Biochemist: The surface this antibody Fv covers on sulredoxin, from Methanomassiliicoccales, is mostly loops, with a few strand residues and a little helix.

The target sequence is: MVKTVVCLTSEVLPGSMRSVEVIGRSVLVVNVEGTFYAIDGICSHGLADLSRGKLEGHILQCPRHEARFDVRNGKVLSGPVAIEGRAWDLRTYPVFVEKGCLTVDV

The starting Fv is: VH: QVQLVQSGAEVKKPGASVKVSCKAFGYTLTKYGLHWVRQAPGQGLEWVGWINGYNGSTNYAQKFQGRVTMTRDTSISTAYMELSRLRSDDTAVYYCARELGDYYPLAIWGQGTMVTVSS VL: DIQMTQSPSSVSASVGDRVTIACRASESVFGALNWYQQRPGKAPQLLIYAASKLHSGVPSRFSGSGSGTDFTLTINSLQPEDFATYYCQQDFREPLTFGGGTKLEIK

Folding the sequences together gives this model.
């Protein structure tokens, strides 16, 4: 497990997200109405970049085959599965806010 | 036997359009993404775009946006790519290719369709 | 767009040789890297996906390695049918992009 300062809280506005790389892993930091979450930045159905997806509230839609995830807990939500295959729950990571900095524990 | 069979070679003049077909055999068209990739003579591979077989949504490389349309007709297991306002640098072999399924690599390729644009 | 750079652009080798082809992405694609083989006059064929996974039916003399920005295709003990052009391709972000190709020629 590696605790890493990834950015300032001011760099991830409410309703936005930021992709960061931590020890060779893509991590997506998401601000949902002032609460920060960190999840895998790579879609579990394939290896697509989730930072290019559409975020509405706490629901993130993958840009490729439209798998949908709850960013607060990484759970795969119901919705059209575009293609043969499946998506799995995303890994979540502990997030800490200290002195205006975001730290992720990977 | 899973395979993709494409329509025959086309010769077109600048400014015309071409519509290439890709018929799927041995699998259900709506269960996979289908991509189009082209290769100019003696050149490398270039991604044109893809169509979601399930819901028909598309995404195109920016350079083709506004000139390309990808469709599918699930009743005859056939996908199409139409490229309009052709110019000489559109001369290429055009391939359709199906995703693997669990990952996005292009596992099944059609034989290619040569499109020649000349005045 | 993520640019993919292959090296070398061509290589001459003999049957039985070991060949290594490099592919570099302009930014991390993590593990989203595929390799294709294209014989003259034929459509490409999938060899390796997800950086290192061997596609069904591909001989074990082919292997892929790497992550992030730097990837390698290795062909052990070249066979006559391996003389072809090889392409890497990232599928992390659209537009999907290919390397420029590496032509493997008989010495």
């Amino acid at each position: 497990m590696v605790k890493t300062v990834v950015c300032l809280t001011s760099e991830v506005l409410p309703g936005s997200m930021r992709s960061v790389e931590v020890i060779g892993r893509s991590v997506l930091v998401v601000n949902v109405e002032g609460t920060f979450y960190a999840i895998d930045g790579i879609c579990s159905h394939g290896l697509a970049d989730l930072s290019r997806g559409k975020l509405e509230g706490h629901i993130l839609q993958c840009p490729r085959h439209e798998a949908r995830f709850d960013v607060r807990n990484g759970k795969v939500l119901s919705g059209p599965v575009a293609i043969e295959g499946r998506a799995w729950d995303l890994r979540t990571y502990p997030v800490f806010v200290e002195k205006g900095c975001l730290t992720v524990d990977v | 036997q899973v395979q993709l069979v494409q329509s025959g070679a086309e010769v077109k003049k600048p400014g015309a359009s071409v519509k290439v077909s890709c018929k799927a055999f041995g699998y259900t068209l709506t269960k996979y993404g289908l991509h189009w990739v082209r290769q100019a003579p003696g050149q490398g591979l270039e991604w044109v775009g893809w169509i979601n077989g399930y819901n028909g949504s598309t995404n195109y490389a920016q350079k083709f946006q506004g000139r390309v349309t990808m469709t599918r007709d699930t009743s005859i297991s056939t996908a199409y790519m139409e490229l309009s306002r052709l110019r000489s640098d559109d001369t290429a072999v055009y391939y359709c290719a199906r995703e693997l399924g669990d990952y996005y690599p292009l596992a099944i390729w059609g034989q290619g369709t040569m499109v020649t644009v000349s005045s | 767009d993520i640019q993919m750079t292959q090296s070398p652009s061509s290589v001459s080798a003999s049957v039985g040789d070991r060949v290594t082809i490099a592919c570099r992405a302009s930014e991390s694609v993590f593990g989203a890297l595929n390799w294709y083989q294209q014989r003259p006059g034929k459509a490409p064929q999938l060899l390796i996906y997800a950086a290192s996974k061997l596609h069904s039916g591909v001989p074990s003399r082919f292997s892929g390695s790497g992550s992030g920005t730097d990837f390698t295709l290795t062909i052990n003990s070249l066979q006559p049918e391996d003389f072809a052009t090889y392409y890497c391709q990232q599928d992390f972000r659209e537009p999907l992009t290919f390397g420029g190709g590496t032509k493997l020629e008989i010495k």

How should I read the comparisons?

Structural biologist: Every structure, and every gain, loss or lack of change, is computed rather than measured. Each trial is compared with the parent, the best design so far. Numbering runs sequentially along each chain; binder residues are marked VH or VL, and unmarked residues are the target's.

Biochemist: What happens with D to Q at position 102 of VH, in CDR-H3?

Structural biologist: The aspartate only grazes H45, G46 and G85. The mutation is predicted to strengthen binding, and this design becomes the parent. Glutamine hydrogen-bonds to the backbones of H45 and R86 and lies against H45, G85 and W88, while VH Y103 gains a backbone hydrogen bond with H45. The longer, neutral amide probably reaches partners that aspartate cannot.

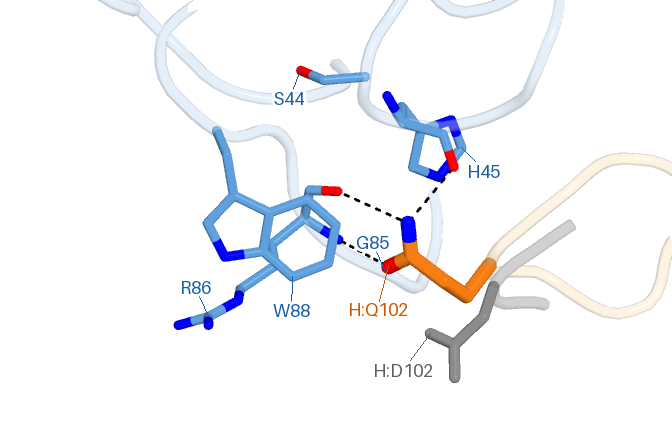
D to Q at position 102 of VH, with the old side chain gray, the new one orange, and target residues including H45, G85, R86 and W88 blue. In every panel, a dashed line is a polar contact in that particular model; some don't hold up in repeat predictions, and the text doesn't count them.

Biochemist: And F to L at position 30 of VL?

Structural biologist: This CDR-L1 ring rests against E21, G24, R25, S26 and I42. Leucine is predicted to be severely damaging, so the parent stays. The variant cannot be placed reliably on the target, leaving its contacts unknown. A smaller, branched side chain may fail to cover the patch that the flat ring spans.

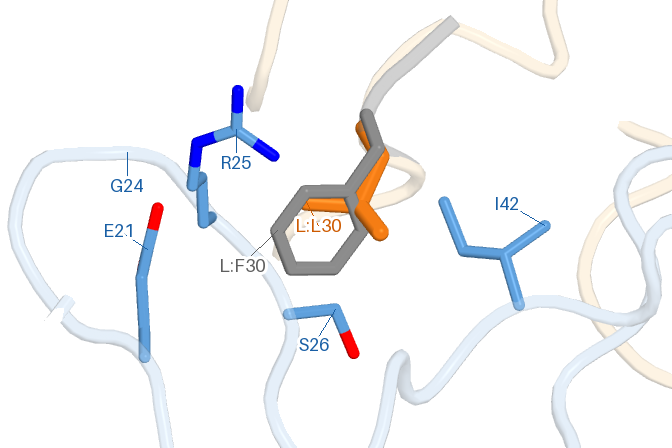
F to L at position 30 of VL, with target E21, G24, R25, S26 and I42.

Biochemist: What about W to K at position 50 of VH, together with R to S at position 93 of VL?

Structural biologist: The tryptophan contacts R64 and H65. The arginine forms a salt bridge with D49 and touches the similarly charged R52. The pair is predicted to weaken binding greatly and is dropped. No trustworthy arrangement emerges. Putting lysine beside R64 could be costly, as could losing the salt bridge, but the effects cannot be separated.

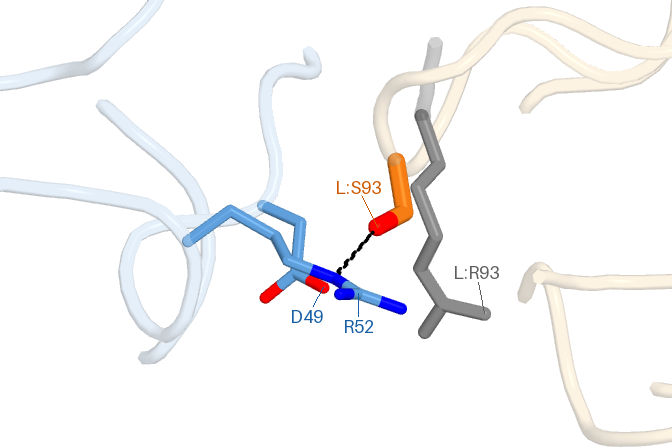
R to S at position 93 of VL, with target D49 and R52.

Biochemist: Next is Y to N at position 103 of VH, with F to N at position 30 of VL.

Structural biologist: The tyrosine leans on L47 and shares a backbone hydrogen bond with H45; the phenylalanine covers the patch around R25 and I42. This combination is predicted to be highly deleterious, and the parent stands. The modelled complex is too uncertain to read. Two small polar residues plausibly cover less surface than two rings, though neither can be blamed individually.

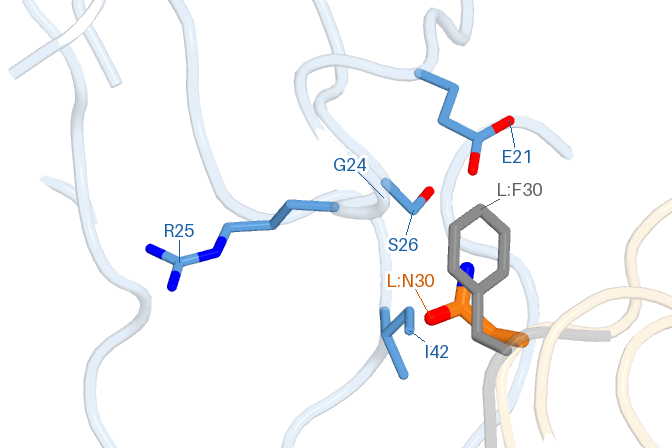
F to N at position 30 of VL, with target E21, G24, R25, S26 and I42.

Biochemist: How do Y to K at position 32 and Y to P at position 54, both in VH, fare?

Structural biologist: VH Y32 touches E84, and VH Y54 touches V81 and A82. Together the mutations are predicted to weaken binding and are not kept. Proline retains both neighbours, but lysine hardly reaches E84 despite its opposite charge, and VH K31 loses its backbone hydrogen bond there. A looser hold on E84 may be responsible, although proline could also contribute.

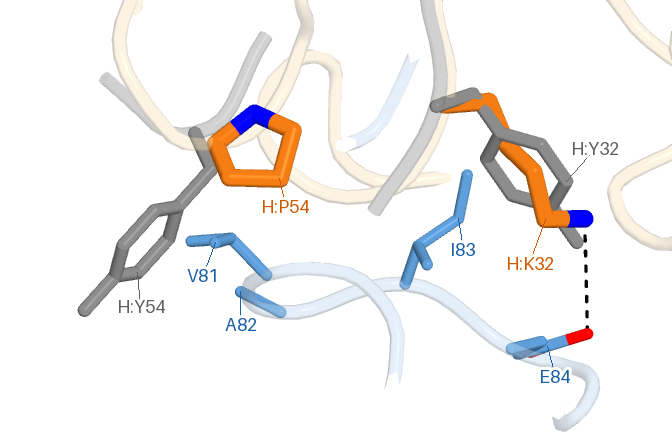
Y to K at position 32 and Y to P at position 54 of VH, with target V81, A82, I83 and E84.

Biochemist: Take G to Y at position 101 and Y to W at position 104 of VH.

Structural biologist: The glycine backbone hydrogen-bonds to H45. The tyrosine nestles among H45, G46, L47, A48, R64 and H65, bonding to the G46 backbone. The change is predicted to be very damaging, so it is discarded. There is no dependable structure to inspect, but both mutations add bulk where CDR-H3 already sits close, which suggests crowding.

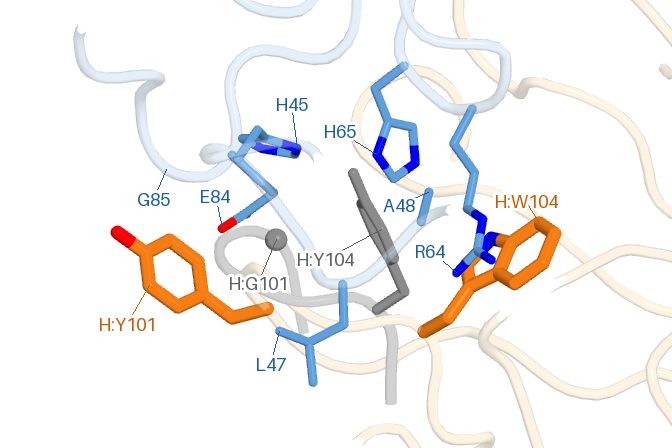
G to Y at position 101 and Y to W at position 104 of VH, with target residues including H45, L47, R64 and H65.

Biochemist: What does Q to N at position 102 of VH do?

Structural biologist: Glutamine bridges the H45 and R86 backbones and also contacts G85 and W88. Shortening it is predicted to be deleterious, so glutamine remains. Asparagine keeps only the bond to R86. Since the amide group is the same, reach seems to be what matters.

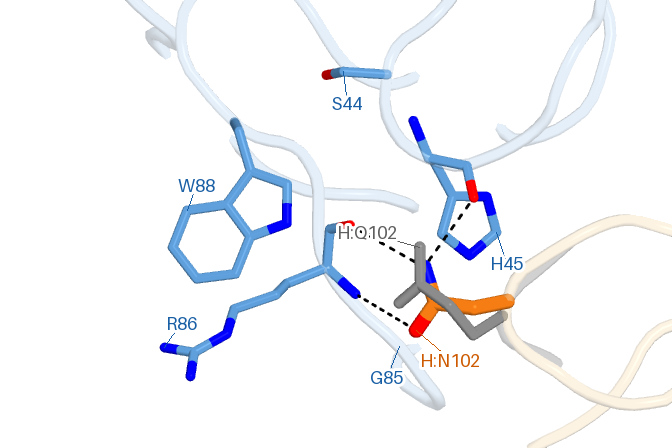
Q to N at position 102 of VH, with target H45, G85, R86 and W88.

Biochemist: And Y to G at position 54 with Y to F at position 103, both in VH?

Structural biologist: The first tyrosine covers V81 and A82; the second meets L47 and has its backbone bond to H45. The pair is predicted to be neutral, and the parent is retained. Phenylalanine preserves the L47 contact without that bond, while glycine merely brushes A82 and I83. VH K31 gains a salt bridge with E84, and VH N52 a hydrogen bond to the V81 backbone, which may offset the losses.

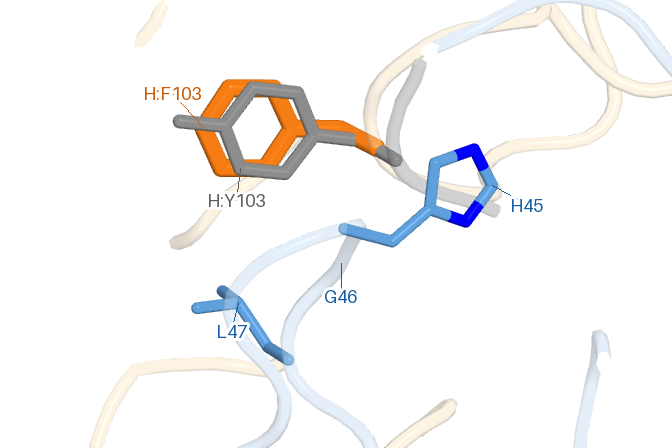
Y to F at position 103 of VH, with target H45, G46 and L47.

Biochemist: What about L to Q at position 96 of VL?

Structural biologist: This CDR-L3 leucine makes only glancing contact with R64. Glutamine is predicted to be tolerated, with no clear gain, and is not adopted. It is just as marginal to R64, so the position probably contributes little with either residue.

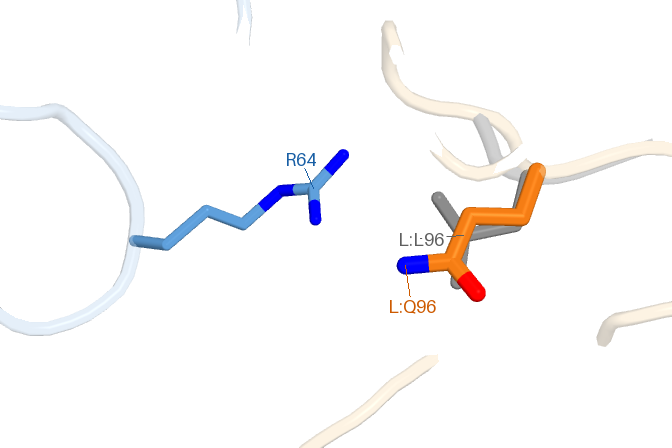
L to Q at position 96 of VL, with target R64.

Biochemist: Then comes S to R at position 57 of VH.

Structural biologist: The serine, in CDR-H2, scarcely reaches E66. Arginine is predicted to be advantageous and is carried forward. It forms a salt bridge with E66 and hydrogen-bonds to the backbones of P63 and R64, although VH Q102 loses its W88 contact. A long, positive side chain apparently spans the gap to the acid.

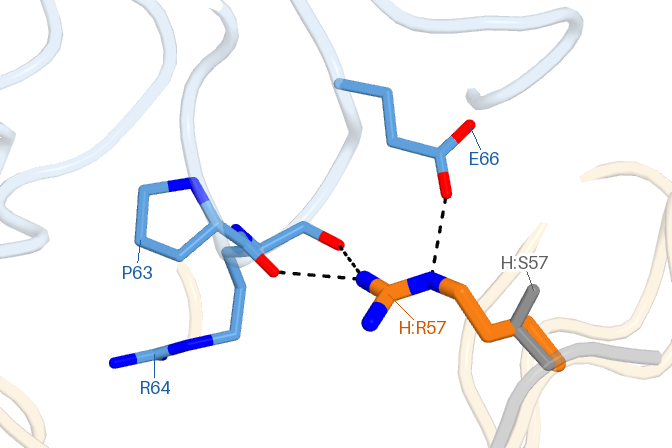
S to R at position 57 of VH, with target P63, R64 and E66.

Biochemist: How does E to V at position 99 of VH compare?

Structural biologist: The glutamate sits against H65 and hydrogen-bonds to it. Valine is predicted to weaken binding, so the parent holds. It contacts I83 instead, and VH Y104 loses its bond to G46. New backbone bonds form with A82, I83 and E84, but they seem not to compensate for the lost polar contacts.

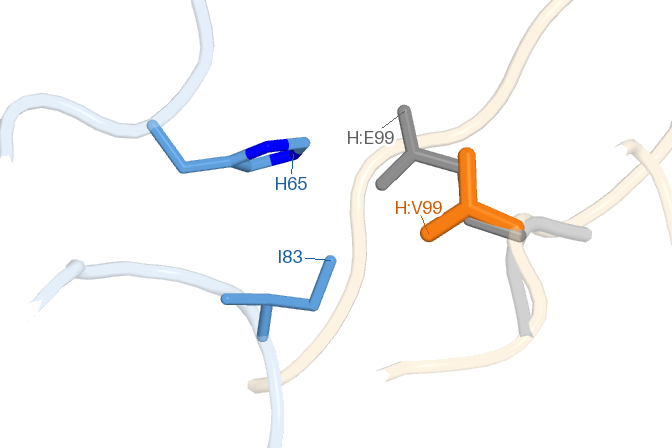
E to V at position 99 of VH, with target H65 and I83.

Biochemist: Now G to M at position 33 and Y to Q at position 104 of VH?

Structural biologist: The glycine just skims I83. The tyrosine contacts H45, G46, A48, R64 and H65, with its bond to the G46 backbone. This pair is predicted to be beneficial, and both mutations enter the parent. Methionine settles against H65, which VH W50 no longer touches. Glutamine stays beside G46, R64 and H65 and hydrogen-bonds to R64. Filling space near H65, adding that bond, or both could explain the gain.

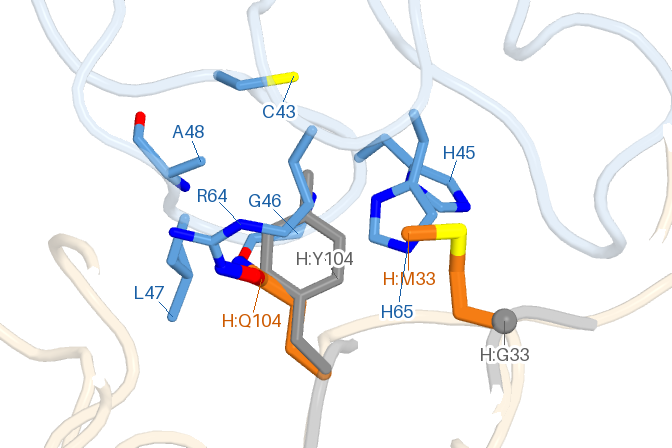
G to M at position 33 and Y to Q at position 104 of VH, with target residues including H45, G46, R64 and H65.

Biochemist: What follows from E to Y at position 99 of VH?

Structural biologist: In this parent, glutamate still hydrogen-bonds to H65. Tyrosine is predicted to be damaging and is left behind. Its ring meets H65 and A82 without that bond, while VH G101 and VH Q102 lose their hydrogen bonds to the target. As with valine, new packing seems a poor substitute for the bond to H65, and the bulk may also displace CDR-H3.

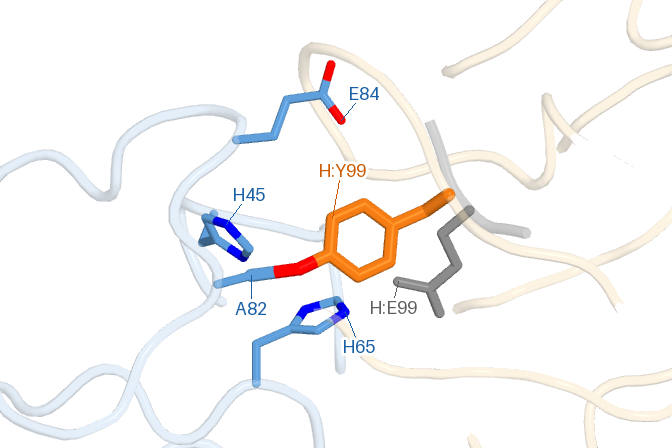
E to Y at position 99 of VH, with target H45, H65, A82 and E84.

Biochemist: And K to R at position 31 of VH?

Structural biologist: The lysine holds E84 through a backbone-to-backbone hydrogen bond. The swap is predicted to leave binding about the same, so lysine stays. Arginine keeps that bond and adds a salt bridge to E84. The contacts do not explain why this brings no gain.

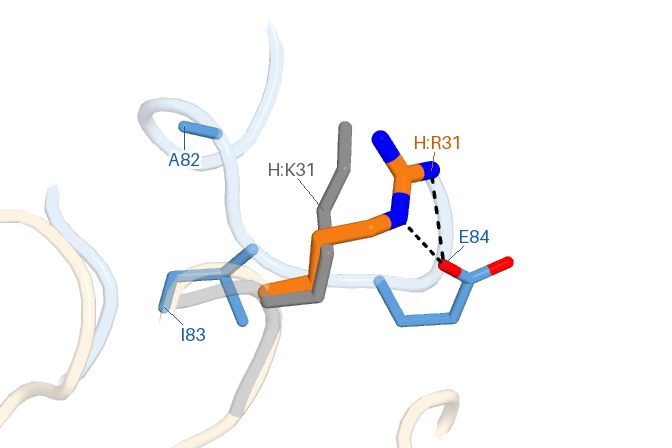
K to R at position 31 of VH, with target A82, I83 and E84.

Biochemist: What about Q to D at position 102 of VH?

Structural biologist: Glutamine still links the H45 and R86 backbones. Restoring the starting residue is predicted to be deleterious, and the parent is unchanged. Aspartate makes neither bond and only grazes G85 and R86, while VH Q104 loses contact with G46. It probably lacks both the length and the hydrogen-bond donor that suit this site.

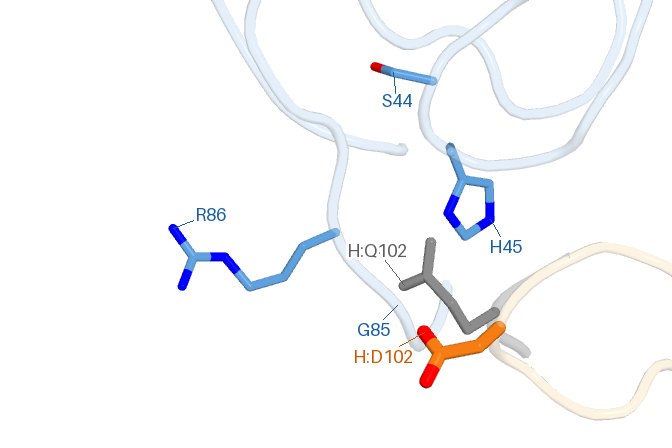
Q to D at position 102 of VH, with target S44, H45, G85 and R86.

Biochemist: Which design comes out best overall?

Structural biologist: The current parent, which is predicted to bind far more strongly than the start. VL is unchanged, and VH carries G to M at position 33, S to R at position 57, D to Q at position 102 and Y to Q at position 104.

Its sequence is: VH: QVQLVQSGAEVKKPGASVKVSCKAFGYTLTKYMLHWVRQAPGQGLEWVGWINGYNGRTNYAQKFQGRVTMTRDTSISTAYMELSRLRSDDTAVYYCARELGQYQPLAIWGQGTMVTVSS VL: DIQMTQSPSSVSASVGDRVTIACRASESVFGALNWYQQRPGKAPQLLIYAASKLHSGVPSRFSGSGSGTDFTLTINSLQPEDFATYYCQQDFREPLTFGGGTKLEIK

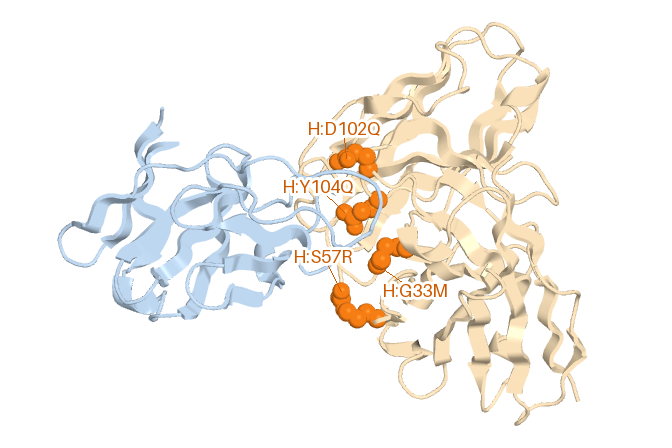
The whole final complex, with the target pale blue, the binder pale orange, and side chains that differ from the start as orange spheres.

Biochemist: So what does this target want from a binder?

Structural biologist: The predictions favor polar side chains long enough to reach their partners: VH Q102 for the H45 and R86 backbones, VH R57 for E66, and VH E99 for H65. Around R64 and H65 they favor VH M33 and VH Q104, assessed only as a pair. They also favor an aromatic ring at VL position 30, over the patch around R25 and I42. A ring against L47 at VH position 103 looks useful too, though that evidence comes from paired mutations.

They argue against shortening VH Q102, exchanging VH E99 for valine or tyrosine, and shrinking VL F30. Less specifically, they discourage enlarging VH positions 101 and 104 together, replacing VH W50 and VL R93 with lysine and serine, or combining lysine at VH position 32 with proline at 54. Extra contacts around E84 bring no clear predicted gain, so preserving the hydrogen bonds around H45 and H65 appears to matter more.